The target is an exonuclease domain-containing protein from Bacilli, possibly a single domain of it.

Target sequence: MNFVAIDFETANPKRYSACSLALTVVKNNQIADQFYSLIKPDTDFSWRNIQVHGITEKQVQNAPSFPELWPHIQNFFTPNNLIVAHNASFDSSVLLKTLEHYD

Starting nanobody, numbered sequentially along the chain: DVQLVESGGGLVNPGGSLRLSCAASGRTISDYSMGWFRQAPGKEREFVVAISRNGITFDAVSLEGRFTISRDNAKNTVYLQINSLRPEDTAVYYCASASTKRFLIYSPESKFDYWGQGTLVTVSS

Here is the predicted structure of the unmutated complex.
Amino acid sequence: MNFVAIDFETANPKRYSACSLALTVVKNNQIADQFYSLIKPDTDFSWRNIQVHGITEKQVQNAPSFPELWPHIQNFFTPNNLIVAHNASFDSSVLLKTLEHYD
Amino acid sequence: DVQLVESGGGLVNPGGSLRLSCAASGRTISDYSMGWFRQAPGKEREFVVAISRNGITFDAVSLEGRFTISRDNAKNTVYLQINSLRPEDTAVYYCASASTKRFLIYSPESKFDYWGQGTLVTVSS
């Protein structure tokens, strides 16, 4: 089975507030590649979200924004040789809303 | 065993430049993301810059492009070029290697499992 697993953390409940992204590329049921980066959102951090994932505003103050990150990762999301799959509607919504927000 | 050995630190005047080196052994650095971190006195260690295994680089935005990472795969060595040095750049600089062959662009220190002992850079005030 071939797929890309997406795992976002968000700064607050807004779906465009991603503050980290992890990708796991699975090919023939084996991990073929992994990606990770912190992201600086243009929104504030909710204390509740920080309690869940431990990522603080200070930790991301110098991280790339999503538009700065996107050119380095967009090839993970092409339909050619990979199936983009994720079990949670949350991460799909985060991706779509973040792309819409930054247009 | 993986070893990372930093060198090139020292005392420099404000506005000056310095090039740090990180010689690696026990690991082929072109297969891993490599990074530089720094720790100023009394502060937490912070991310400076990284280079992914495919050569993508990213530096902390607050550093205004003054820090450039590069590598020489033949020498298995990573470099940090520091330009326009300021007193606030005074810190111990650490070279680090990622825990896996993961693409790391901007990542916390917990994603790195091999560290050098550090080299001190002092910028006179």
């Amino acid at each position: 089975m071939n797929f890309v697993a997406i795992d976002f953390e968000t700064a607050n409940p807004k779906r465009y507030s991603a503050c980290s992204l992890a990708l796991t590329v699975v090919k023939n049921n084996q991990i073929a590649d992994q990606f990770y980066s912190l992201i600086k959102p243009d929104t504030d951090f909710s204390w509740r979200n920080i309690q869940v994932h431990g990522i603080t505003e200070k930790q991301v103050q110098n991280a790339p924004s999503f538009p700065e990150l996107w050119p380095h990762i967009q090839n993970f999301f092409t339909p050619n040789n990979l199936i983009v799959a994720h079990n949670a509607s949350f991460d799909s919504s985060v991706l779509l809303k973040t792309l819409e927000h930054y247009d | 065993d993986v070893q990372l050995v930093e060198s090139g630190g020292g005392l420099v005047n404000p506005g000056g430049s310095l090039r740090l080196s990180c010689a690696a052994s026990g690991r082929t650095i072109s297969d891993y993301s490599m990074g530089w971190f720094r720790q100023a006195p009394g502060k937490e260690r912070e991310f400076v810059v990284a280079i992914s295994r495919n050569g993508i680089t990213f530096d902390a935005v607050s550093l205004e492009g003054r820090f450039t990472i590069s590598r020489d795969n033949a020498k298995n060595t990573v470099y940090l070029q520091i330009n326009s040095l300021r007193p606030e750049d005074t810190a111990v600089y650490y070279c680090a290697s990622a825990s896996t062959k993961r693409f790391l662009i901007y990542s916390p220190e917990s994603k790195f499992d091999y560290w050098g002992q550090g080299t001190l850079v002092t910028v006179s005030s």

Nothing here rests on measurement: every structure and every effect on binding is a computed prediction.

What does I56V, in the binder's CDR2, do to the starting design?

Result: The variant scores level with it, so the start remains the baseline, the best design so far. Valine is one carbon smaller than isoleucine and still rests against the target's helical H72, which suggests that the extra carbon adds little.

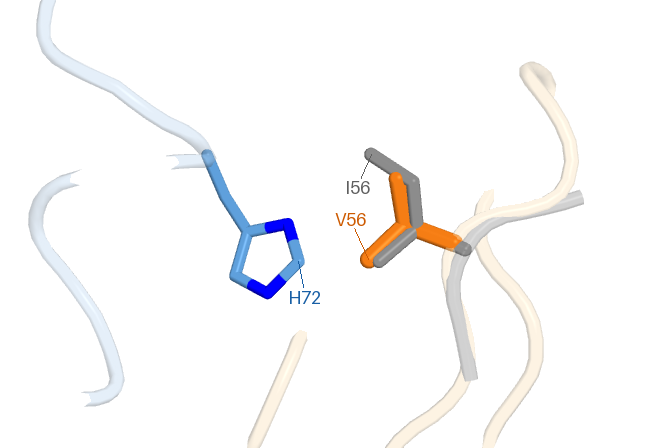
I56V beside target H72, with the old side chain gray, the new one orange and the target blue. Only one of the repeated predictions is pictured each time, with dashes for its possible hydrogen bonds; the discussion ignores those that don't recur across predictions.

How does the binder fare with R102K and F103P together in CDR3?

Result: It is a poorer predicted binder, with no reliable placement on the target. In the baseline, R102 touches target Q34 and F35, while F103 contacts F35 and F76 and forms backbone hydrogen bonds with Q34 and Y36 of a target strand. Proline has no backbone NH and could disrupt that pairing, though neither substitution is tested alone.

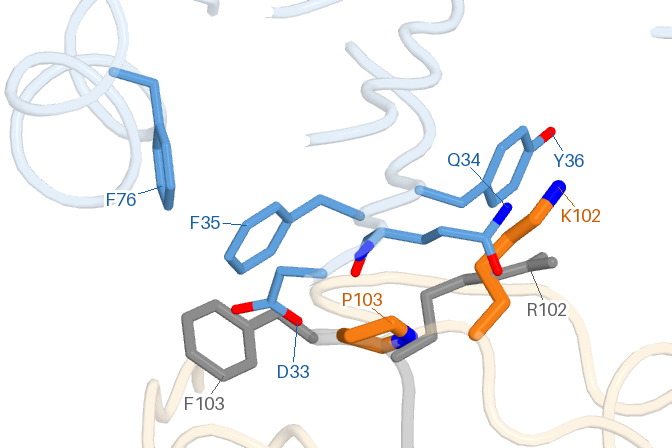
R102K and F103P near target D33, Q34, F35, Y36 and F76.

What follows from I105Q in CDR3?

Result: Predicted affinity is lower. I105 hydrogen-bonds to the backbone of target Y36 and sets its side chain among F35, L69 and H72. The variant's position is uncertain, but a polar amide probably suits this largely hydrophobic patch less well.

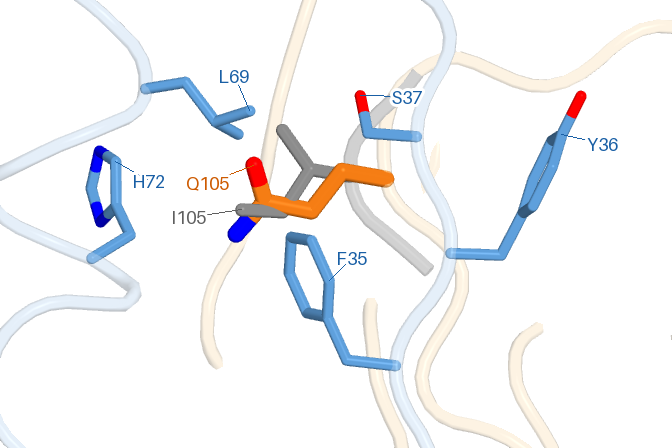
I105Q among target F35, Y36, L69 and H72.

What is the effect of Y106F, also in CDR3?

Result: The variant scores below the baseline and cannot be placed with confidence. Y106 lies against target L38 and the loop residues N62, A63 and P64, and its backbone hydrogen-bonds to S37 and L38. Phenylalanine lacks only the hydroxyl, so that group appears to matter, although the listed contacts do not show why.

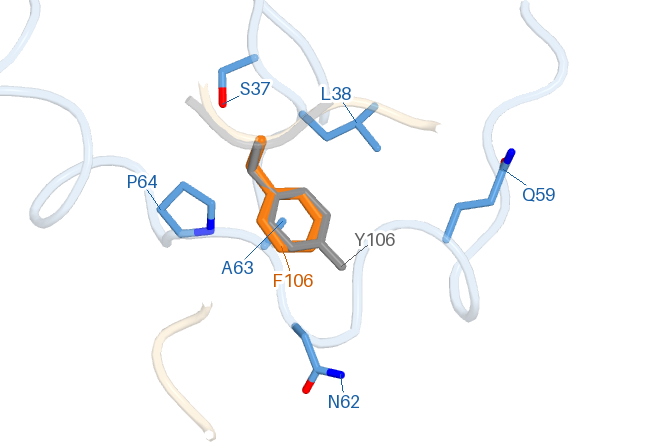
Y106F with target S37, L38, N62, A63 and P64.

How does the CDR3 substitution K111L compare with the baseline?

Result: Predicted affinity is about the same, and K111 stays. Leucine meets target Y36 as lysine does, so the positive charge seems dispensable. Elsewhere, binder F103 picks up a contact with target D33, and binder R102 loses its contact with F35.

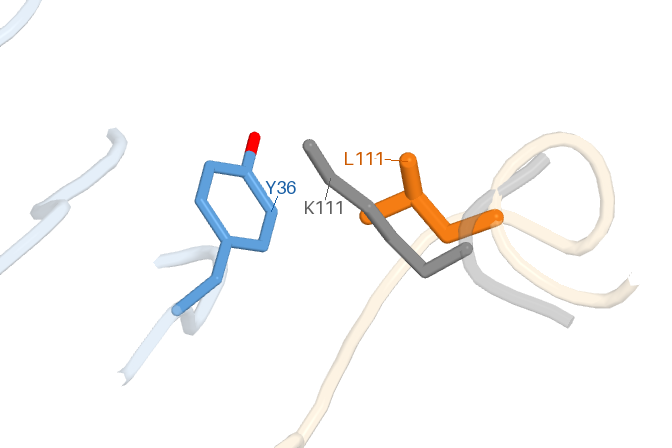
K111L next to target Y36.

What happens with D59Y in the binder's CDR2?

Result: The variant scores on a par with the baseline and is not kept. Neither residue touches the target consistently, which may be why exchanging a charge for a ring makes so little difference.

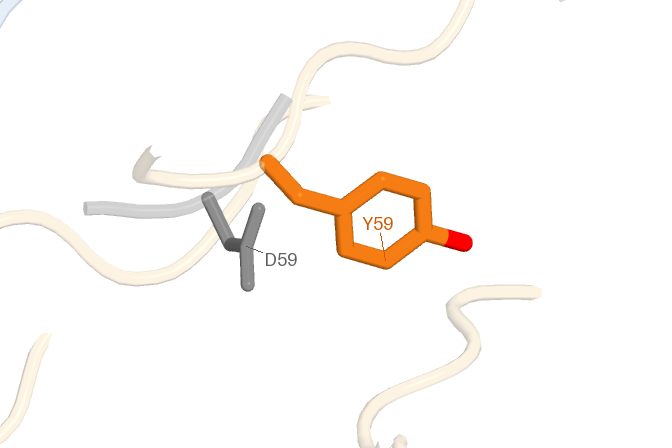
D59Y, with no target residue near enough to be drawn.

How does Y106W fare in CDR3?

Result: It gives a poorer predicted binder whose position is unresolved. Tryptophan keeps an aromatic surface, but its larger double ring may not fit where tyrosine lies between target L38 and the N62 to P64 loop.

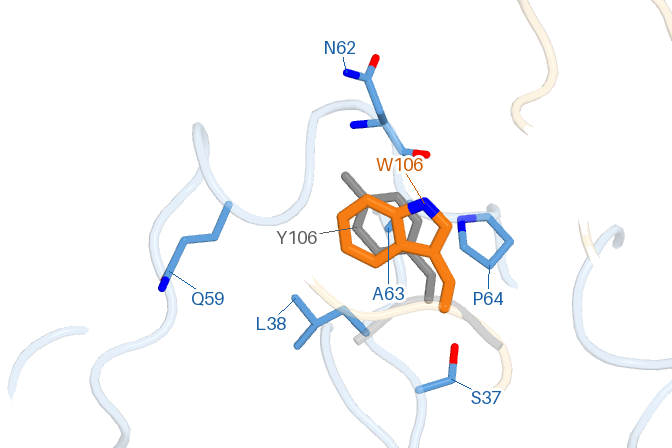
Y106W with target S37, L38, N62, A63 and P64.

What does P108Y do in CDR3?

Result: Predicted affinity is lower, and no dependable complex emerges. The compact ring of P108 sits against target Y36 and L38. Tyrosine adds bulk and removes proline's restraint on the loop, and either change could be responsible.

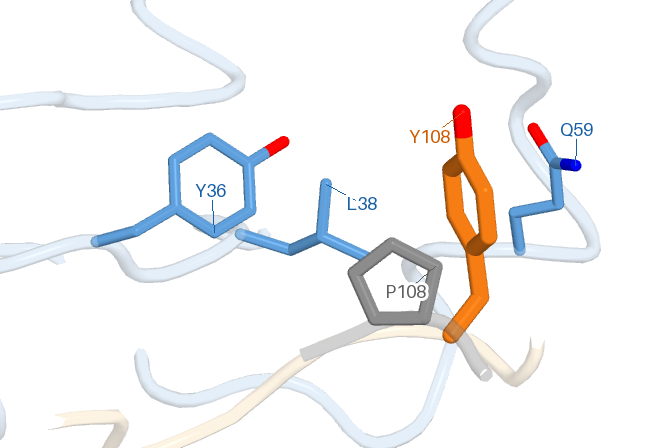
P108Y near target Y36, L38 and Q59.

What comes of combining Y106L and S107N in CDR3?

Result: The pair scores below the baseline, with the binder's placement in doubt. Leucine removes the ring that covers target L38 and the neighboring loop, while asparagine enlarges a residue that touches Y36. The loss fits the other changes at 106 but cannot be assigned to either substitution.

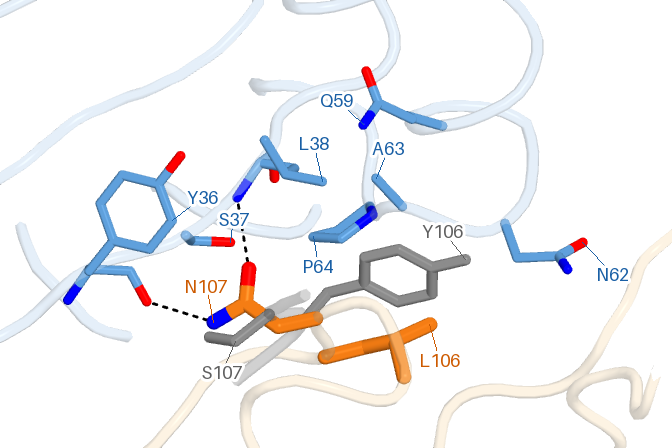
Y106L and S107N with target Y36, S37, L38 and the N62 to P64 loop.

What is the outcome of F103L in CDR3?

Result: The variant is a better predicted binder and becomes the baseline. Leucine keeps the backbone hydrogen bonds to target Q34 and Y36 and the contact with F35, though in this model it does not reach F76. A smaller hydrophobic side chain may sit more easily beside the paired backbones, but no new contact explains the gain.

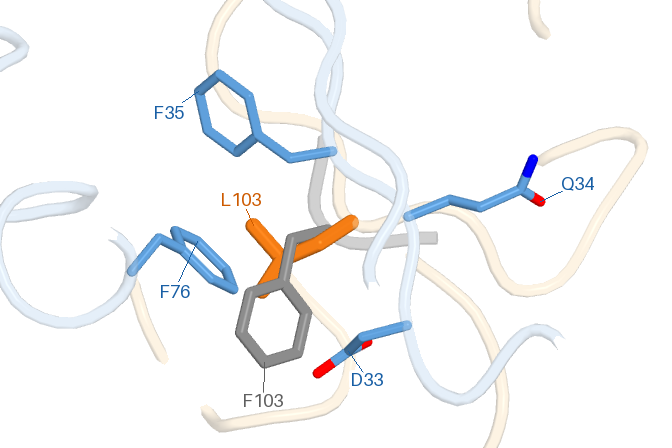
F103L near target D33, Q34, F35 and F76.

How do L103Y and Y106V together in CDR3 affect this baseline?

Result: Predicted affinity is lower, and the binding arrangement is uncertain. Tyrosine returns a ring to the position beside target F35, while valine is probably too short to span L38 and the target loop. Their separate effects are unknown.

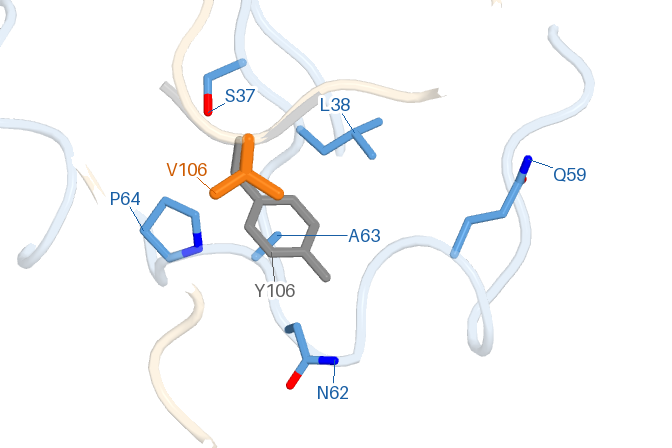
The Y106V substitution with target S37, L38, N62, A63 and P64.

What about T100D with Y106R, both in CDR3?

Result: This variant scores far below the baseline and has no trustworthy placement. T100 has no lasting contact with the target, whereas arginine at 106 would bring a charge to the uncharged surface around target L38, A63 and P64. That is a plausible cause, though the aspartate could also disturb the binder's loop.

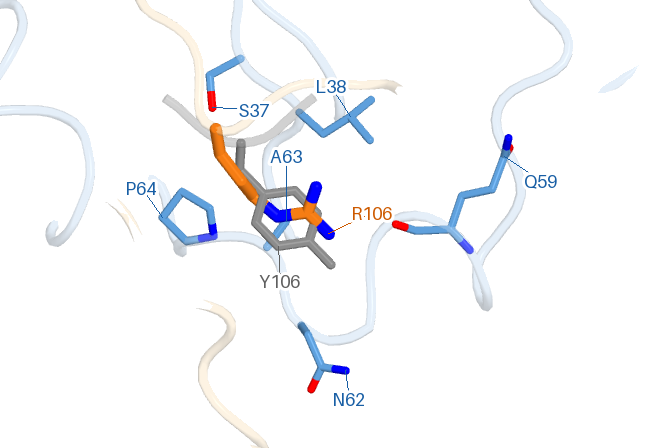
Y106R, laid onto the earlier design's pose, with target S37, L38 and the N62 to P64 loop.

What does R102A do in CDR3?

Result: Predicted affinity is higher, and the substitution is carried forward. In the L103 design, arginine touches target Q34, F35 and Y36, whereas alanine touches only Q34. Contacts alone do not account for the improvement. Perhaps a long, flexible, charged side chain costs more to hold here, without a salt bridge, than its packing returns.

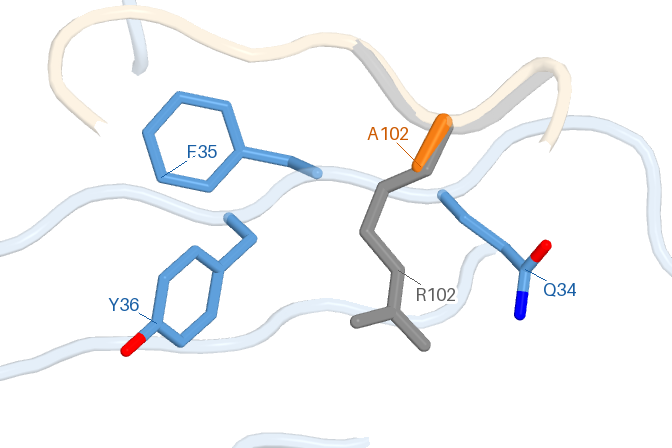
R102A beside target Q34, F35 and Y36.

How does Y106T in CDR3 compare?

Result: It makes a far poorer predicted binder. Threonine preserves the backbone hydrogen bonds to target S37 and L38, but its side chain meets only A63, giving up the packing against L38, N62 and P64. Binder P108 gains a contact with Y36. The backbone bonds thus seem insufficient without tyrosine's broad coverage.

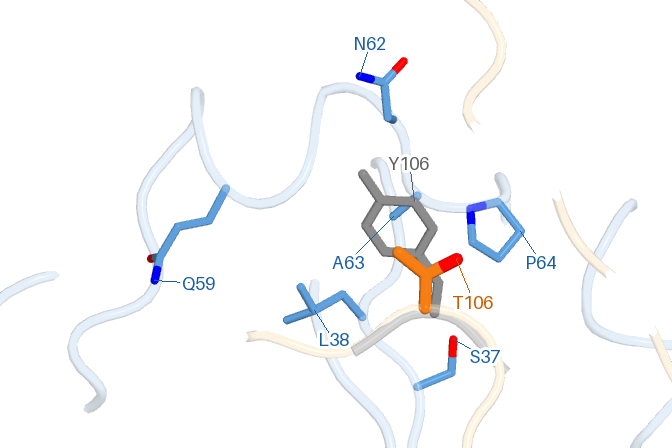
Y106T with target S37, L38, N62, A63 and P64.

What is the effect of K111V in CDR3?

Result: Predicted affinity is much lower. Lysine lies against target Y36, while valine makes no persistent target contact. Since leucine kept that contact and was neutral on an earlier baseline, reach probably matters more than charge here.

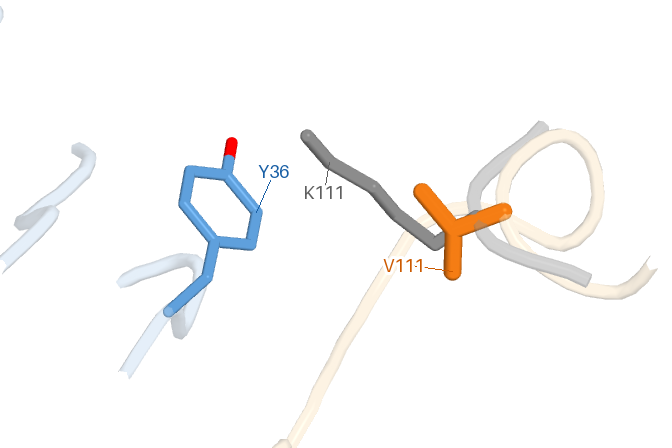
K111V next to target Y36.

What happens when the binder takes S33A in CDR1 and F58I in CDR2?

Result: The variant scores above the baseline and replaces it. Neither residue at 33 contacts the target steadily. At 58, phenylalanine touches target A63 and P64, and isoleucine only P64. Target N62 loses its hydrogen bond with the binder's framework S62, but gains one with the backbone of V61 and a contact with F47. Binder I105 also regains contact with target H72. The binder may be settling more favorably against the target loop, but neither substitution can take the credit alone.

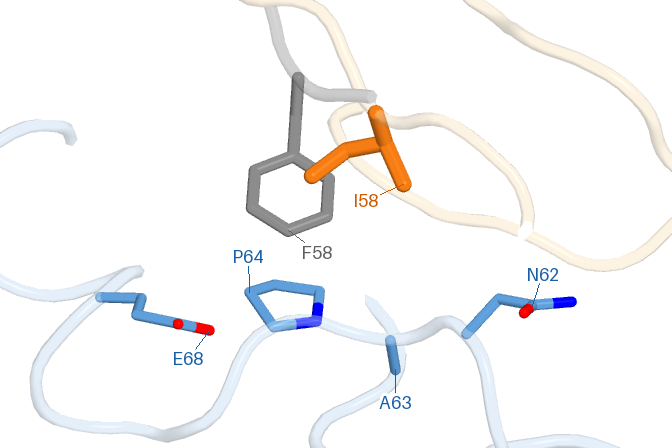
F58I near target N62, A63, P64 and E68.

How does S107F fare in CDR3?

Result: Predicted affinity is essentially unchanged, so S107 stays. Phenylalanine touches target Y36 as serine does, while binder I105 loses its contact with H72 and P108 its contact with Y36. Whatever the ring adds may be offset by those losses.

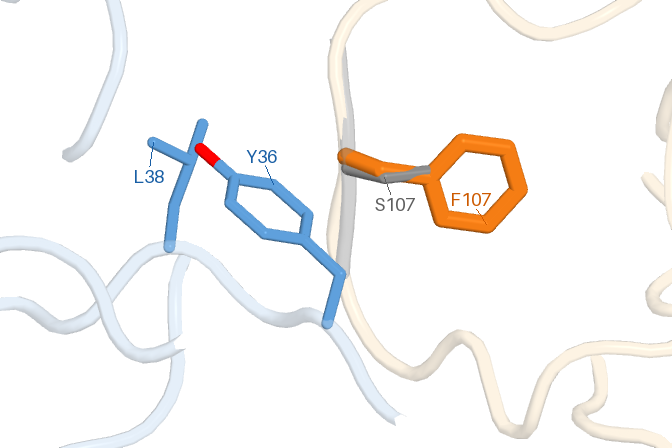
S107F beside target Y36 and L38.

What results from R53Y in CDR2 together with L104Y in CDR3?

Result: The variant is a much poorer predicted binder and cannot be positioned reliably. R53 forms a salt bridge with target D33, which neutral tyrosine cannot make, and L104 rests on Y36, where a larger ring may crowd the interface. Either or both could explain the drop.

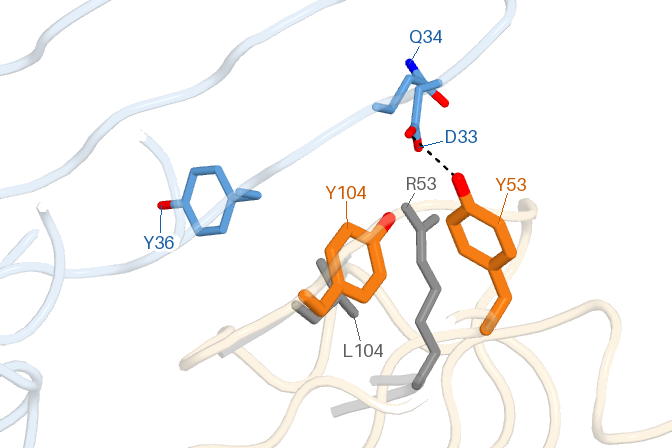
R53Y and L104Y near target D33, Q34 and Y36.

What does A102R in CDR3 do to the present baseline?

Result: It scores below the baseline, so A102 stays. Arginine now touches only target Q34, just as alanine does, adding length and charge without another partner. The preference for alanine therefore holds in a second background.

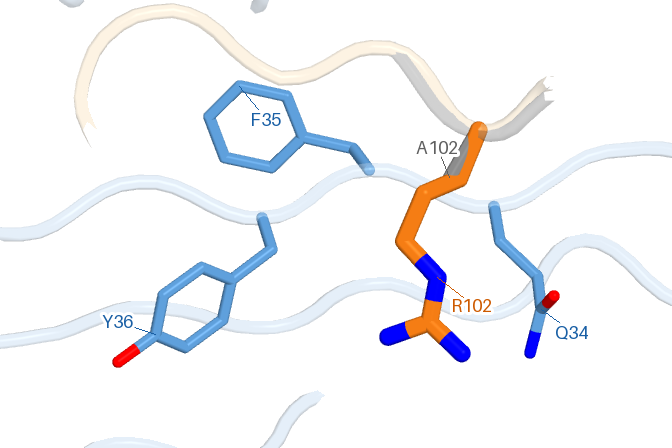
A102R beside target Q34, F35 and Y36.

The best design overall carries S33A, F58I, R102A and F103L. It is a far better predicted binder than the start, and its interface is modelled with confidence.

Final sequence: DVQLVESGGGLVNPGGSLRLSCAASGRTISDYAMGWFRQAPGKEREFVVAISRNGITIDAVSLEGRFTISRDNAKNTVYLQINSLRPEDTAVYYCASASTKALLIYSPESKFDYWGQGTLVTVSS

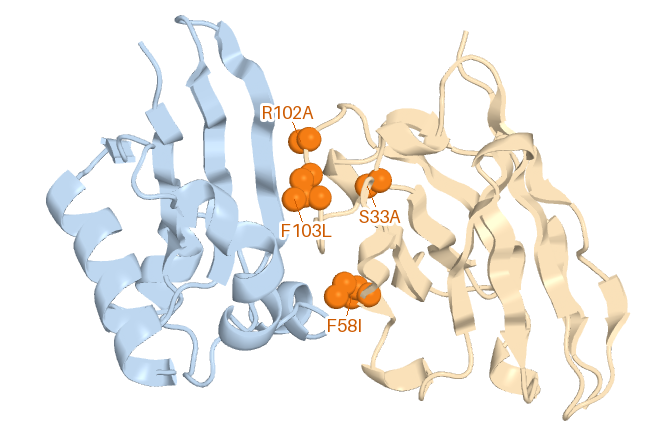
The final complex, with the target pale blue, the binder pale orange and the side chains that differ from the start as orange spheres.

The predictions favor a binder whose CDR3 pairs with the target strand from Q34 to L38 through backbone hydrogen bonds at positions 103, 105 and 106. Around that pairing, they favor a small alanine over arginine at 102, and leucine over phenylalanine at 103, where the final model shows contact with both target F35 and F76. Hydrophobic I105 suits the patch formed by target F35, L69 and H72. Position 106 appears to need tyrosine to cover target L38 and the N62 to P64 loop, since every variant replacing it scores lower. Proline at 108 and a side chain at 111 long enough to reach target Y36 support this core.

Outside CDR3, the favored design keeps the salt bridge from R53 to target D33, sets isoleucine at 58 against P64 alongside alanine at 33, and meets N62 with framework F47 and V61. The evidence for 33, 53, 58 and 104 comes only from paired substitutions. Positions 56, 59 and 107 tolerate the changes tried, without gain. The predictions argue against replacing Y106, placing a polar side chain at 105, a bulky ring at 108 or a short valine at 111, and, less certainly, putting proline into the paired backbone at 103.